# Nanobody replacements against a Naegleria Alba-like domain

The surface this nanobody covers consists of two strand segments of the target, the loops around them and part of a helix. It mixes charged side chains with small residues and accessible backbone. The target is a DNA/RNA-binding Alba-like domain-containing protein from Naegleria. Every structure and every statement about binding here comes from computational prediction rather than measurement.

Target sequence: MSTSSNVPQGKQDDNKIQVSATKQSLSFYVYLSKKFLKNNEEIELSGLGSAINTVVSCAEILKNQKLATISKIQTSTVPVSSKNEQSFQKAKIQIYLKKTAGFDAIIQKQEEEQEERKKQKEQK

Starting nanobody: EVQLVESGGGQVETGGSLRLSCQASGSISSILQIAWFRQRPGKEREFVATILSSDGSTTYGSSVKGRFTISRDNAKSTVYLQMNSLKPEDTAVYYCYADYVGGRSWGQGTQVTVSS

Numbering runs sequentially along each chain, without an antibody scheme. Each variant carries one replacement in the nanobody and is compared with the working design, the best one up to that point.

## S57W

What happens when tryptophan replaces Ser57, a CDR2 residue resting against the target's Lys66?

The variant is expected to reduce affinity and has no reliably predicted binding pose. The large indole ring may be hard to accommodate beside the lysine.

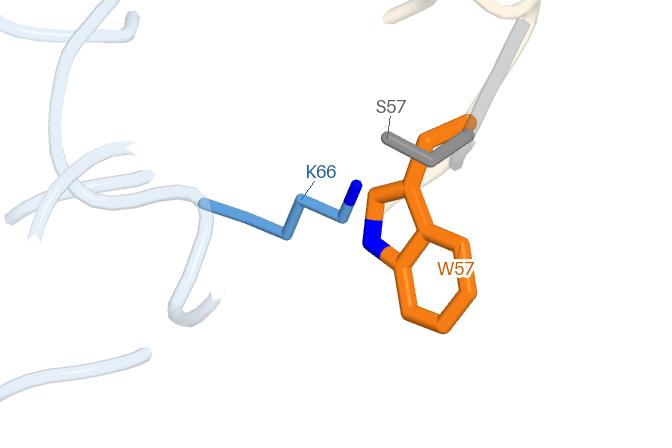
S57W near the target's Lys66, with the old side chain in gray, the new one in orange and target residues in blue. Each close-up shows one of several predicted models, with close polar atoms joined by dashes; the text follows the consensus of the predictions, so the two can differ.

## T59M

Thr59 in CDR2 lies against Ile106 of the target's helix. How does methionine fare there?

Affinity is expected to fall, and the nanobody's placement becomes uncertain. Methionine is a reasonable partner for isoleucine in general, and no dependable contacts are available to explain the loss.

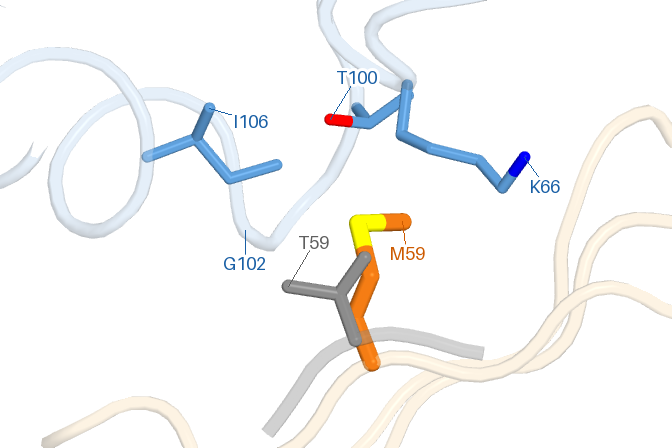
T59M with the target's Lys66, Thr100, Gly102 and Ile106.

## L52N

Leu52 in CDR2 packs against the target's strand residue Thr69. What does asparagine do in its place?

This replacement is expected to reduce affinity, and no convincing complex emerges. Asparagine is close to leucine in size but polar, which suggests that the contact depends on nonpolar surface.

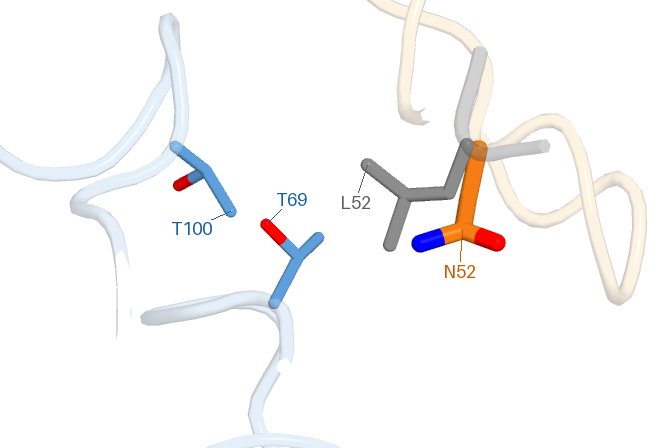
L52N beside the target's Thr69 and Thr100.

## L52V

What if Leu52, which touches the target's Thr69, becomes valine?

Lower affinity is again expected, with the binding arrangement unresolved. Valine is nonpolar but shorter, so reach probably matters as well as hydrophobicity.

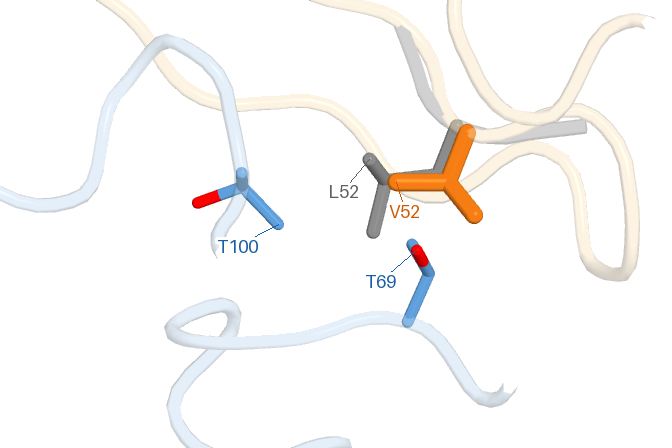
L52V beside the target's Thr69 and Thr100.

## Y100L

Tyr100 in CDR3 hydrogen-bonds through its backbone to the target's Lys98. How does leucine compare?

It is expected to reduce affinity and yields no trustworthy pose. Leucine has the same backbone groups, so the contact does not explain the result. The tyrosine ring may help shape the loop.

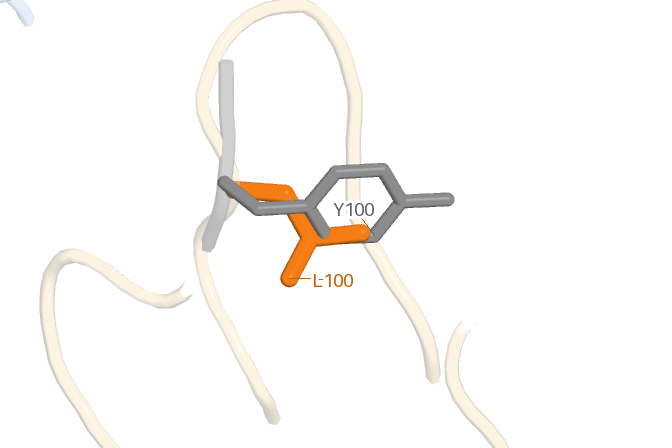
Y100L, with no target residue close enough to be drawn.

## Q33E

Gln33 in CDR1 packs on the target's Thr100 and Ala101 and hydrogen-bonds to the backbone of its Lys99 and Ala101. What follows from switching to glutamate?

The replacement is expected to enhance affinity and joins the working design. Glu33 keeps the packing and the bond to Ala101, though not the bond to Lys99. A carboxylate is a strong acceptor for a backbone NH, and its charge may suit this lysine-rich surface.

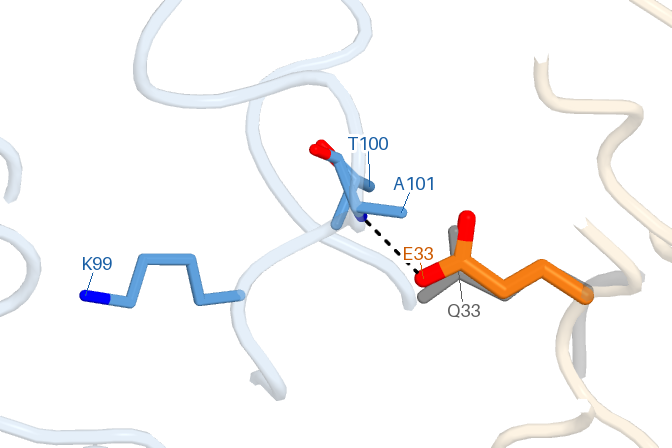
Q33E with the target's Lys99, Thr100 and Ala101.

## A35L

Ala35 in CDR1 only grazes the target's Ala101. What is the effect of leucine here?

A large reduction in affinity is expected, and the nanobody cannot be placed with confidence. The binder's Glu33, Phe37 and Phe47 already surround Ala101, so there is probably little room for more bulk.

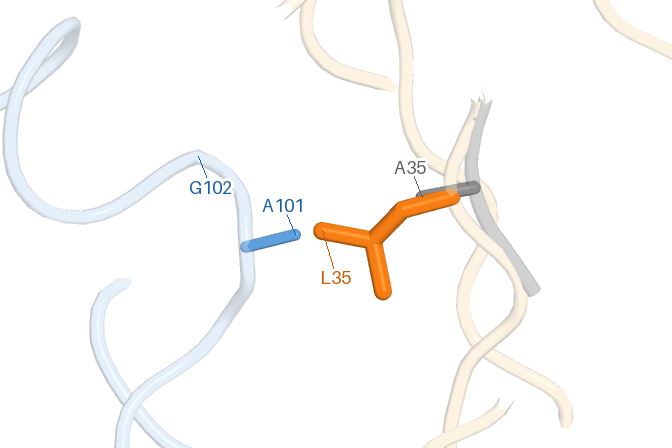
A35L laid onto the earlier design's pose, with the target's Ala101 and Gly102.

## E33P

Glu33 lies against the target's Thr100 and Ala101 and bonds to the latter's backbone. How does proline behave here?

The variant is expected to reduce affinity sharply, and its pose is uncertain. Proline's side chain cannot make that hydrogen bond, and its ring may also distort CDR1.

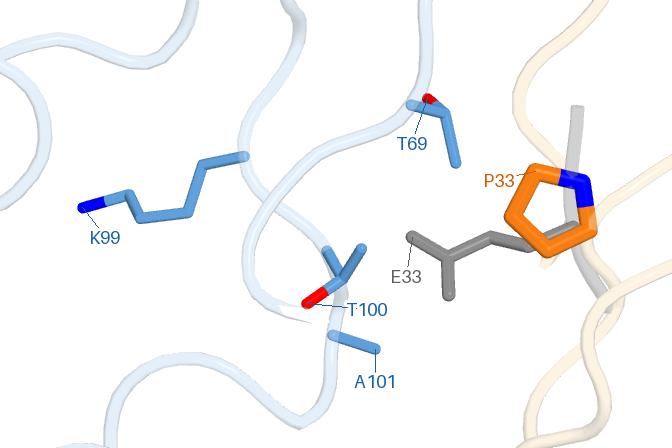
E33P laid onto the earlier design's pose, with the target's Thr69, Lys99, Thr100 and Ala101.

## E33T

What does threonine make of Glu33's place against the target's Thr100 and Ala101?

Affinity is expected to drop steeply, with no dependable model of the complex. Threonine can hydrogen-bond, but it is uncharged and probably too short to reach the backbone as glutamate does.

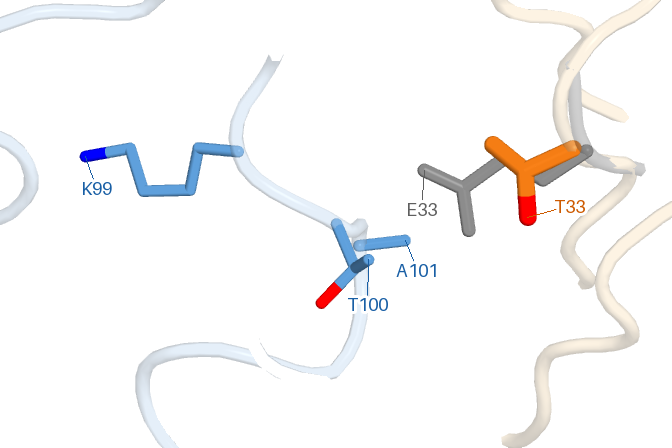
E33T laid onto the earlier design's pose, with the target's Lys99, Thr100 and Ala101.

## R104S

Arg104 in CDR3 packs against the target's loop residue Glu41 and forms a salt bridge with it. What happens with serine?

This replacement is expected to reduce affinity greatly and leaves the pose in doubt. Serine has neither the charge nor the length for that bridge, which plausibly anchors CDR3.

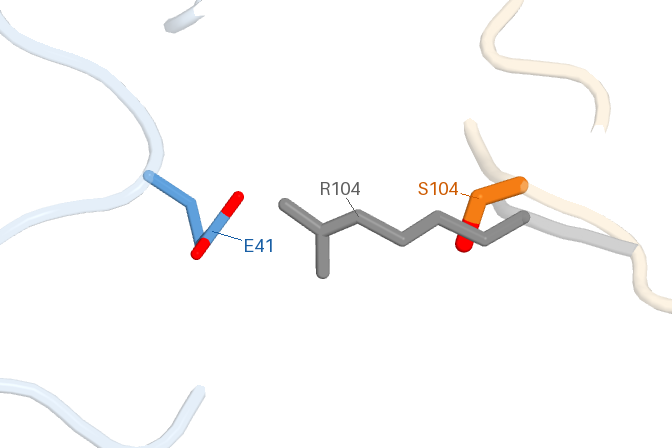
R104S near the target's Glu41.

## D99S

Asp99 in CDR3 also forms a salt bridge, packing against the target's Lys98. How does serine fare at this position?

It is expected to enhance affinity greatly and is carried forward alongside Q33E. Ser99 hydrogen-bonds to Lys98, the backbone of the binder's Gly103 gains a bond to the same lysine, and the binder's Tyr97 now packs on the target's Ala101. The smaller residue may let CDR3 settle more closely around the lysine, a fit that appears to outweigh the lost charge pair.

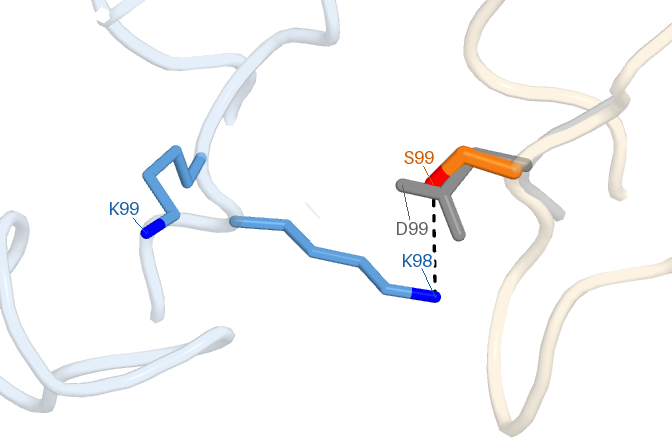
D99S with the target's Lys98 and Lys99.

## S99Y

What comes of exchanging Ser99, hydrogen-bonded to the target's Lys98, for tyrosine?

Much lower affinity is expected. Tyr99 packs on the target's Ser71 and Lys98, but the binder's Leu32 loses its contacts with both, and Tyr97 leaves the target's Ala101. The ring seems to displace existing packing rather than add to it.

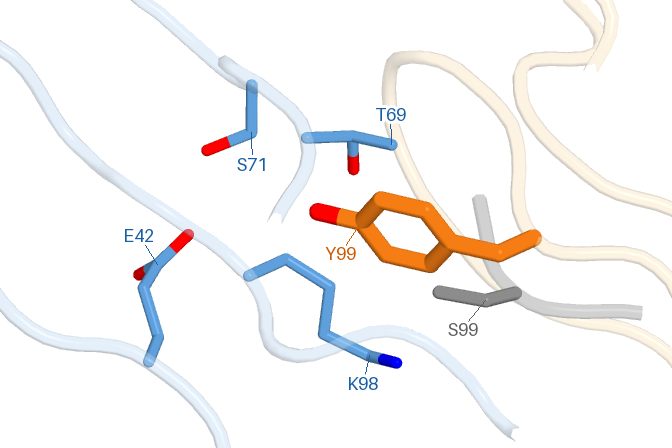
S99Y with the target's Glu42, Thr69, Ser71 and Lys98.

## L52F

Leu52 still rests on the target's Thr69. What does phenylalanine do there?

The variant is expected to enhance affinity and becomes the working design. Phe52 spans the target's Lys66, Thr69 and Thr100, and the binder's Ser57 gains a hydrogen bond to Lys66.

Contact with the helix recedes: the binder's Phe47 and Thr59 no longer pack on Ala105 and Ile106, respectively, and its Lys65 moves away from the target's like-charged Lys109. Together with the asparagine and valine results, this suggests that the position rewards a broad nonpolar side chain.

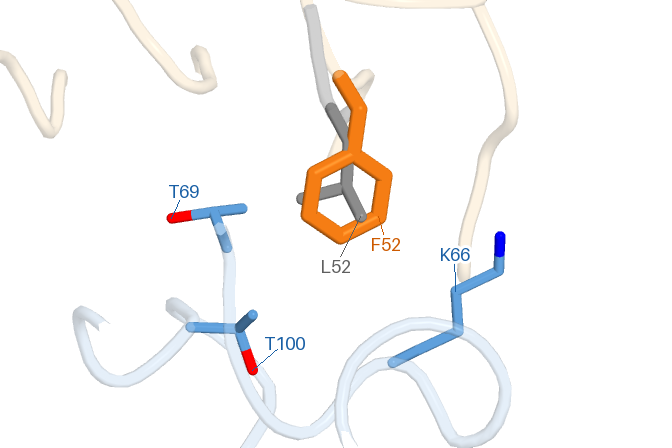
L52F with the target's Lys66, Thr69 and Thr100.

## S99R

How does the design respond when arginine replaces Ser99, the hydrogen-bond partner of the target's Lys98?

Affinity is expected to fall sharply. Arg99 instead packs on and hydrogen-bonds to the target's Thr69, while the binder's Leu32, Tyr100 and Gly103 lose their contacts with Lys98. The helix contacts return, along with the close approach of the binder's Lys65 to the target's Lys109. A long, positive side chain probably disrupts the fit around Lys98.

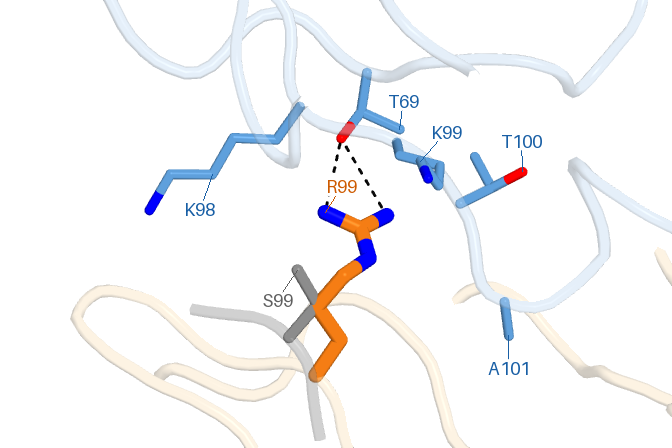
S99R with the target's Thr69, Lys98, Lys99, Thr100 and Ala101.

## T59Q

Thr59 now only brushes the target's Lys66 and Ile106. What difference does glutamine make?

Affinity is expected to stay about the same, so the working design is unchanged. Gln59 packs on both residues, but the binder's Ser57 loses its hydrogen bond to Lys66. The gain and loss may offset each other.

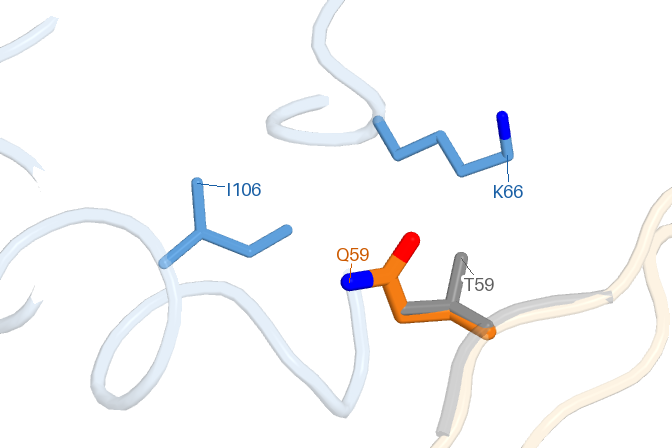
T59Q with the target's Lys66 and Ile106.

## Y97V

Tyr97 in CDR3 packs on the target's Ala101. What is the outcome with valine?

The replacement is expected to reduce affinity. Val97 makes no steady target contact, and the binder's Ser99, Tyr100 and Gly103 lose their bonds to the target's Lys98. The binder's Arg104 bonds to the backbone of the target's Lys99 but comes close to the like charge of Lys98, and Thr59 regains its packing on the target's Ile106. The tyrosine ring likely helps hold CDR3 in position.

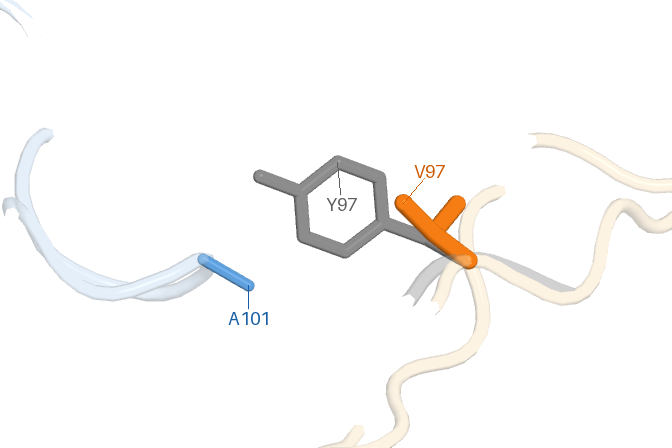
Y97V near the target's Ala101.

## T59A

What if Thr59, in light contact with the target's Lys66 and Ile106, is shortened to alanine?

Little change in affinity is expected, and threonine stays. Ala59 just grazes Lys66, the binder's Ser57 loses its bond to that lysine, and Leu32 gains packing on the target's Thr69. Position 59 seems to contribute little in this design, although methionine was unfavorable in the starting one.

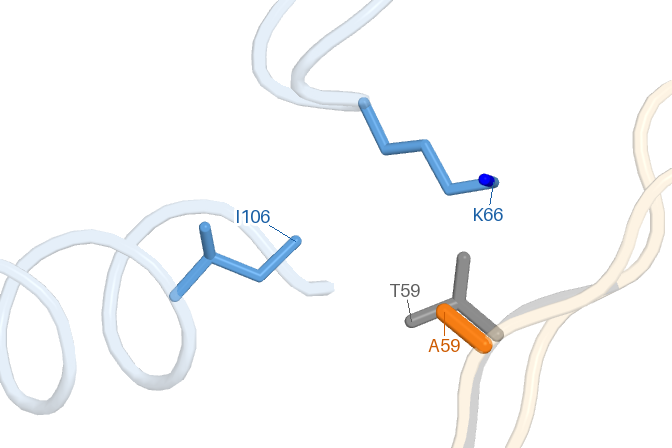
T59A with the target's Lys66 and Ile106.

## S57D

Ser57 hydrogen-bonds to the target's Lys66. How does aspartate compare?

It is expected to leave affinity roughly unchanged and is not adopted. Asp57 forms a salt bridge with Lys66, while the binder's Ser99 loses its bond to the target's Lys98. Either small polar residue appears to suit the site, and the charge pair brings no evident net gain.

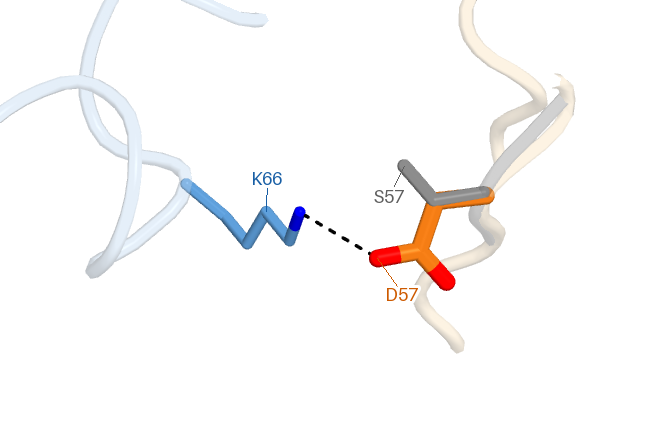
S57D with the target's Lys66.

## E33Q

Glu33 still packs on the target's Thr100 and Ala101 and bonds to the Ala101 backbone. What does returning to glutamine do?

It is expected to reduce affinity greatly. Gln33 makes the same contacts, so these do not explain the loss. Elsewhere, the binder's Ser99 and Tyr100 lose their bonds to the target's Lys98, although its Asp55 gains a salt bridge with the target's Lys66 and its Arg104 packs on the target's Glu41. The negative charge at position 33 may help stabilize the arrangement around Lys98.

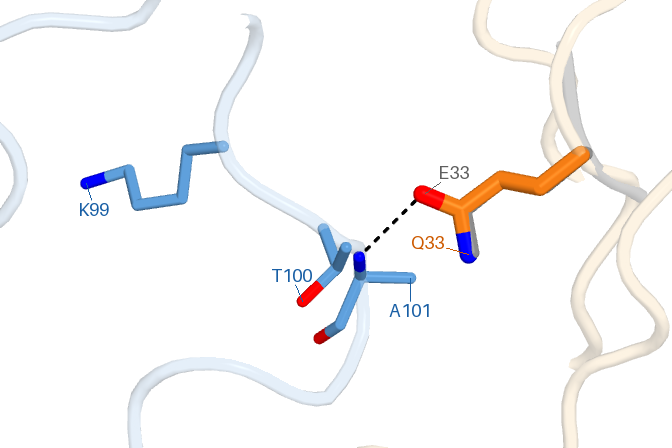
E33Q with the target's Lys99, Thr100 and Ala101.

## Q33E+L52F+D99S

The best design overall carries Q33E+L52F+D99S. It is expected to enhance affinity greatly over the starting nanobody, and its interface is predicted with confidence.

Final nanobody: EVQLVESGGGQVETGGSLRLSCQASGSISSILEIAWFRQRPGKEREFVATIFSSDGSTTYGSSVKGRFTISRDNAKSTVYLQMNSLKPEDTAVYYCYASYVGGRSWGQGTQVTVSS

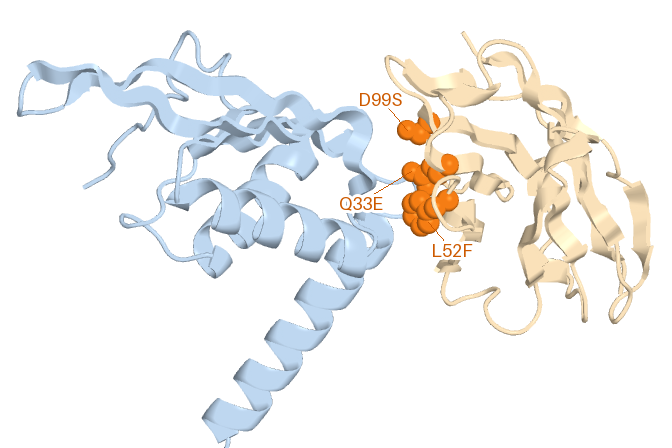
The whole final complex, with the target in pale blue, the binder in pale orange and the side chains that differ from the start as orange spheres.

## What does this target want from a binder?

The predictions favor a close fit around the target's Lys98 and Ala101. Lys98 is held by a small hydroxyl side chain at binder position 99, the backbone of Tyr100 and Gly103, and packing from Leu32. Ala101 is enclosed by the binder's Phe37, Phe47 and Tyr97, with glutamate at position 33 bonding to its backbone.

On the flanks, they favor a broad aromatic residue at binder position 52 across the target's Lys66, Thr69 and Thr100, a small polar residue at 57 facing Lys66, and arginine at 104 paired with the target's Glu41. Binder position 59 accepts threonine, glutamine or alanine, and packing on the target's helix appears dispensable.

The predictions argue against bulk at binder positions 35, 57 and 99, methionine at 59, short or polar side chains at 52, removing the charge at 33 or 104, and trading the tyrosines at 97 and 100 for aliphatic residues. They also favor judging a new contact by what it displaces, especially around the target's Lys98.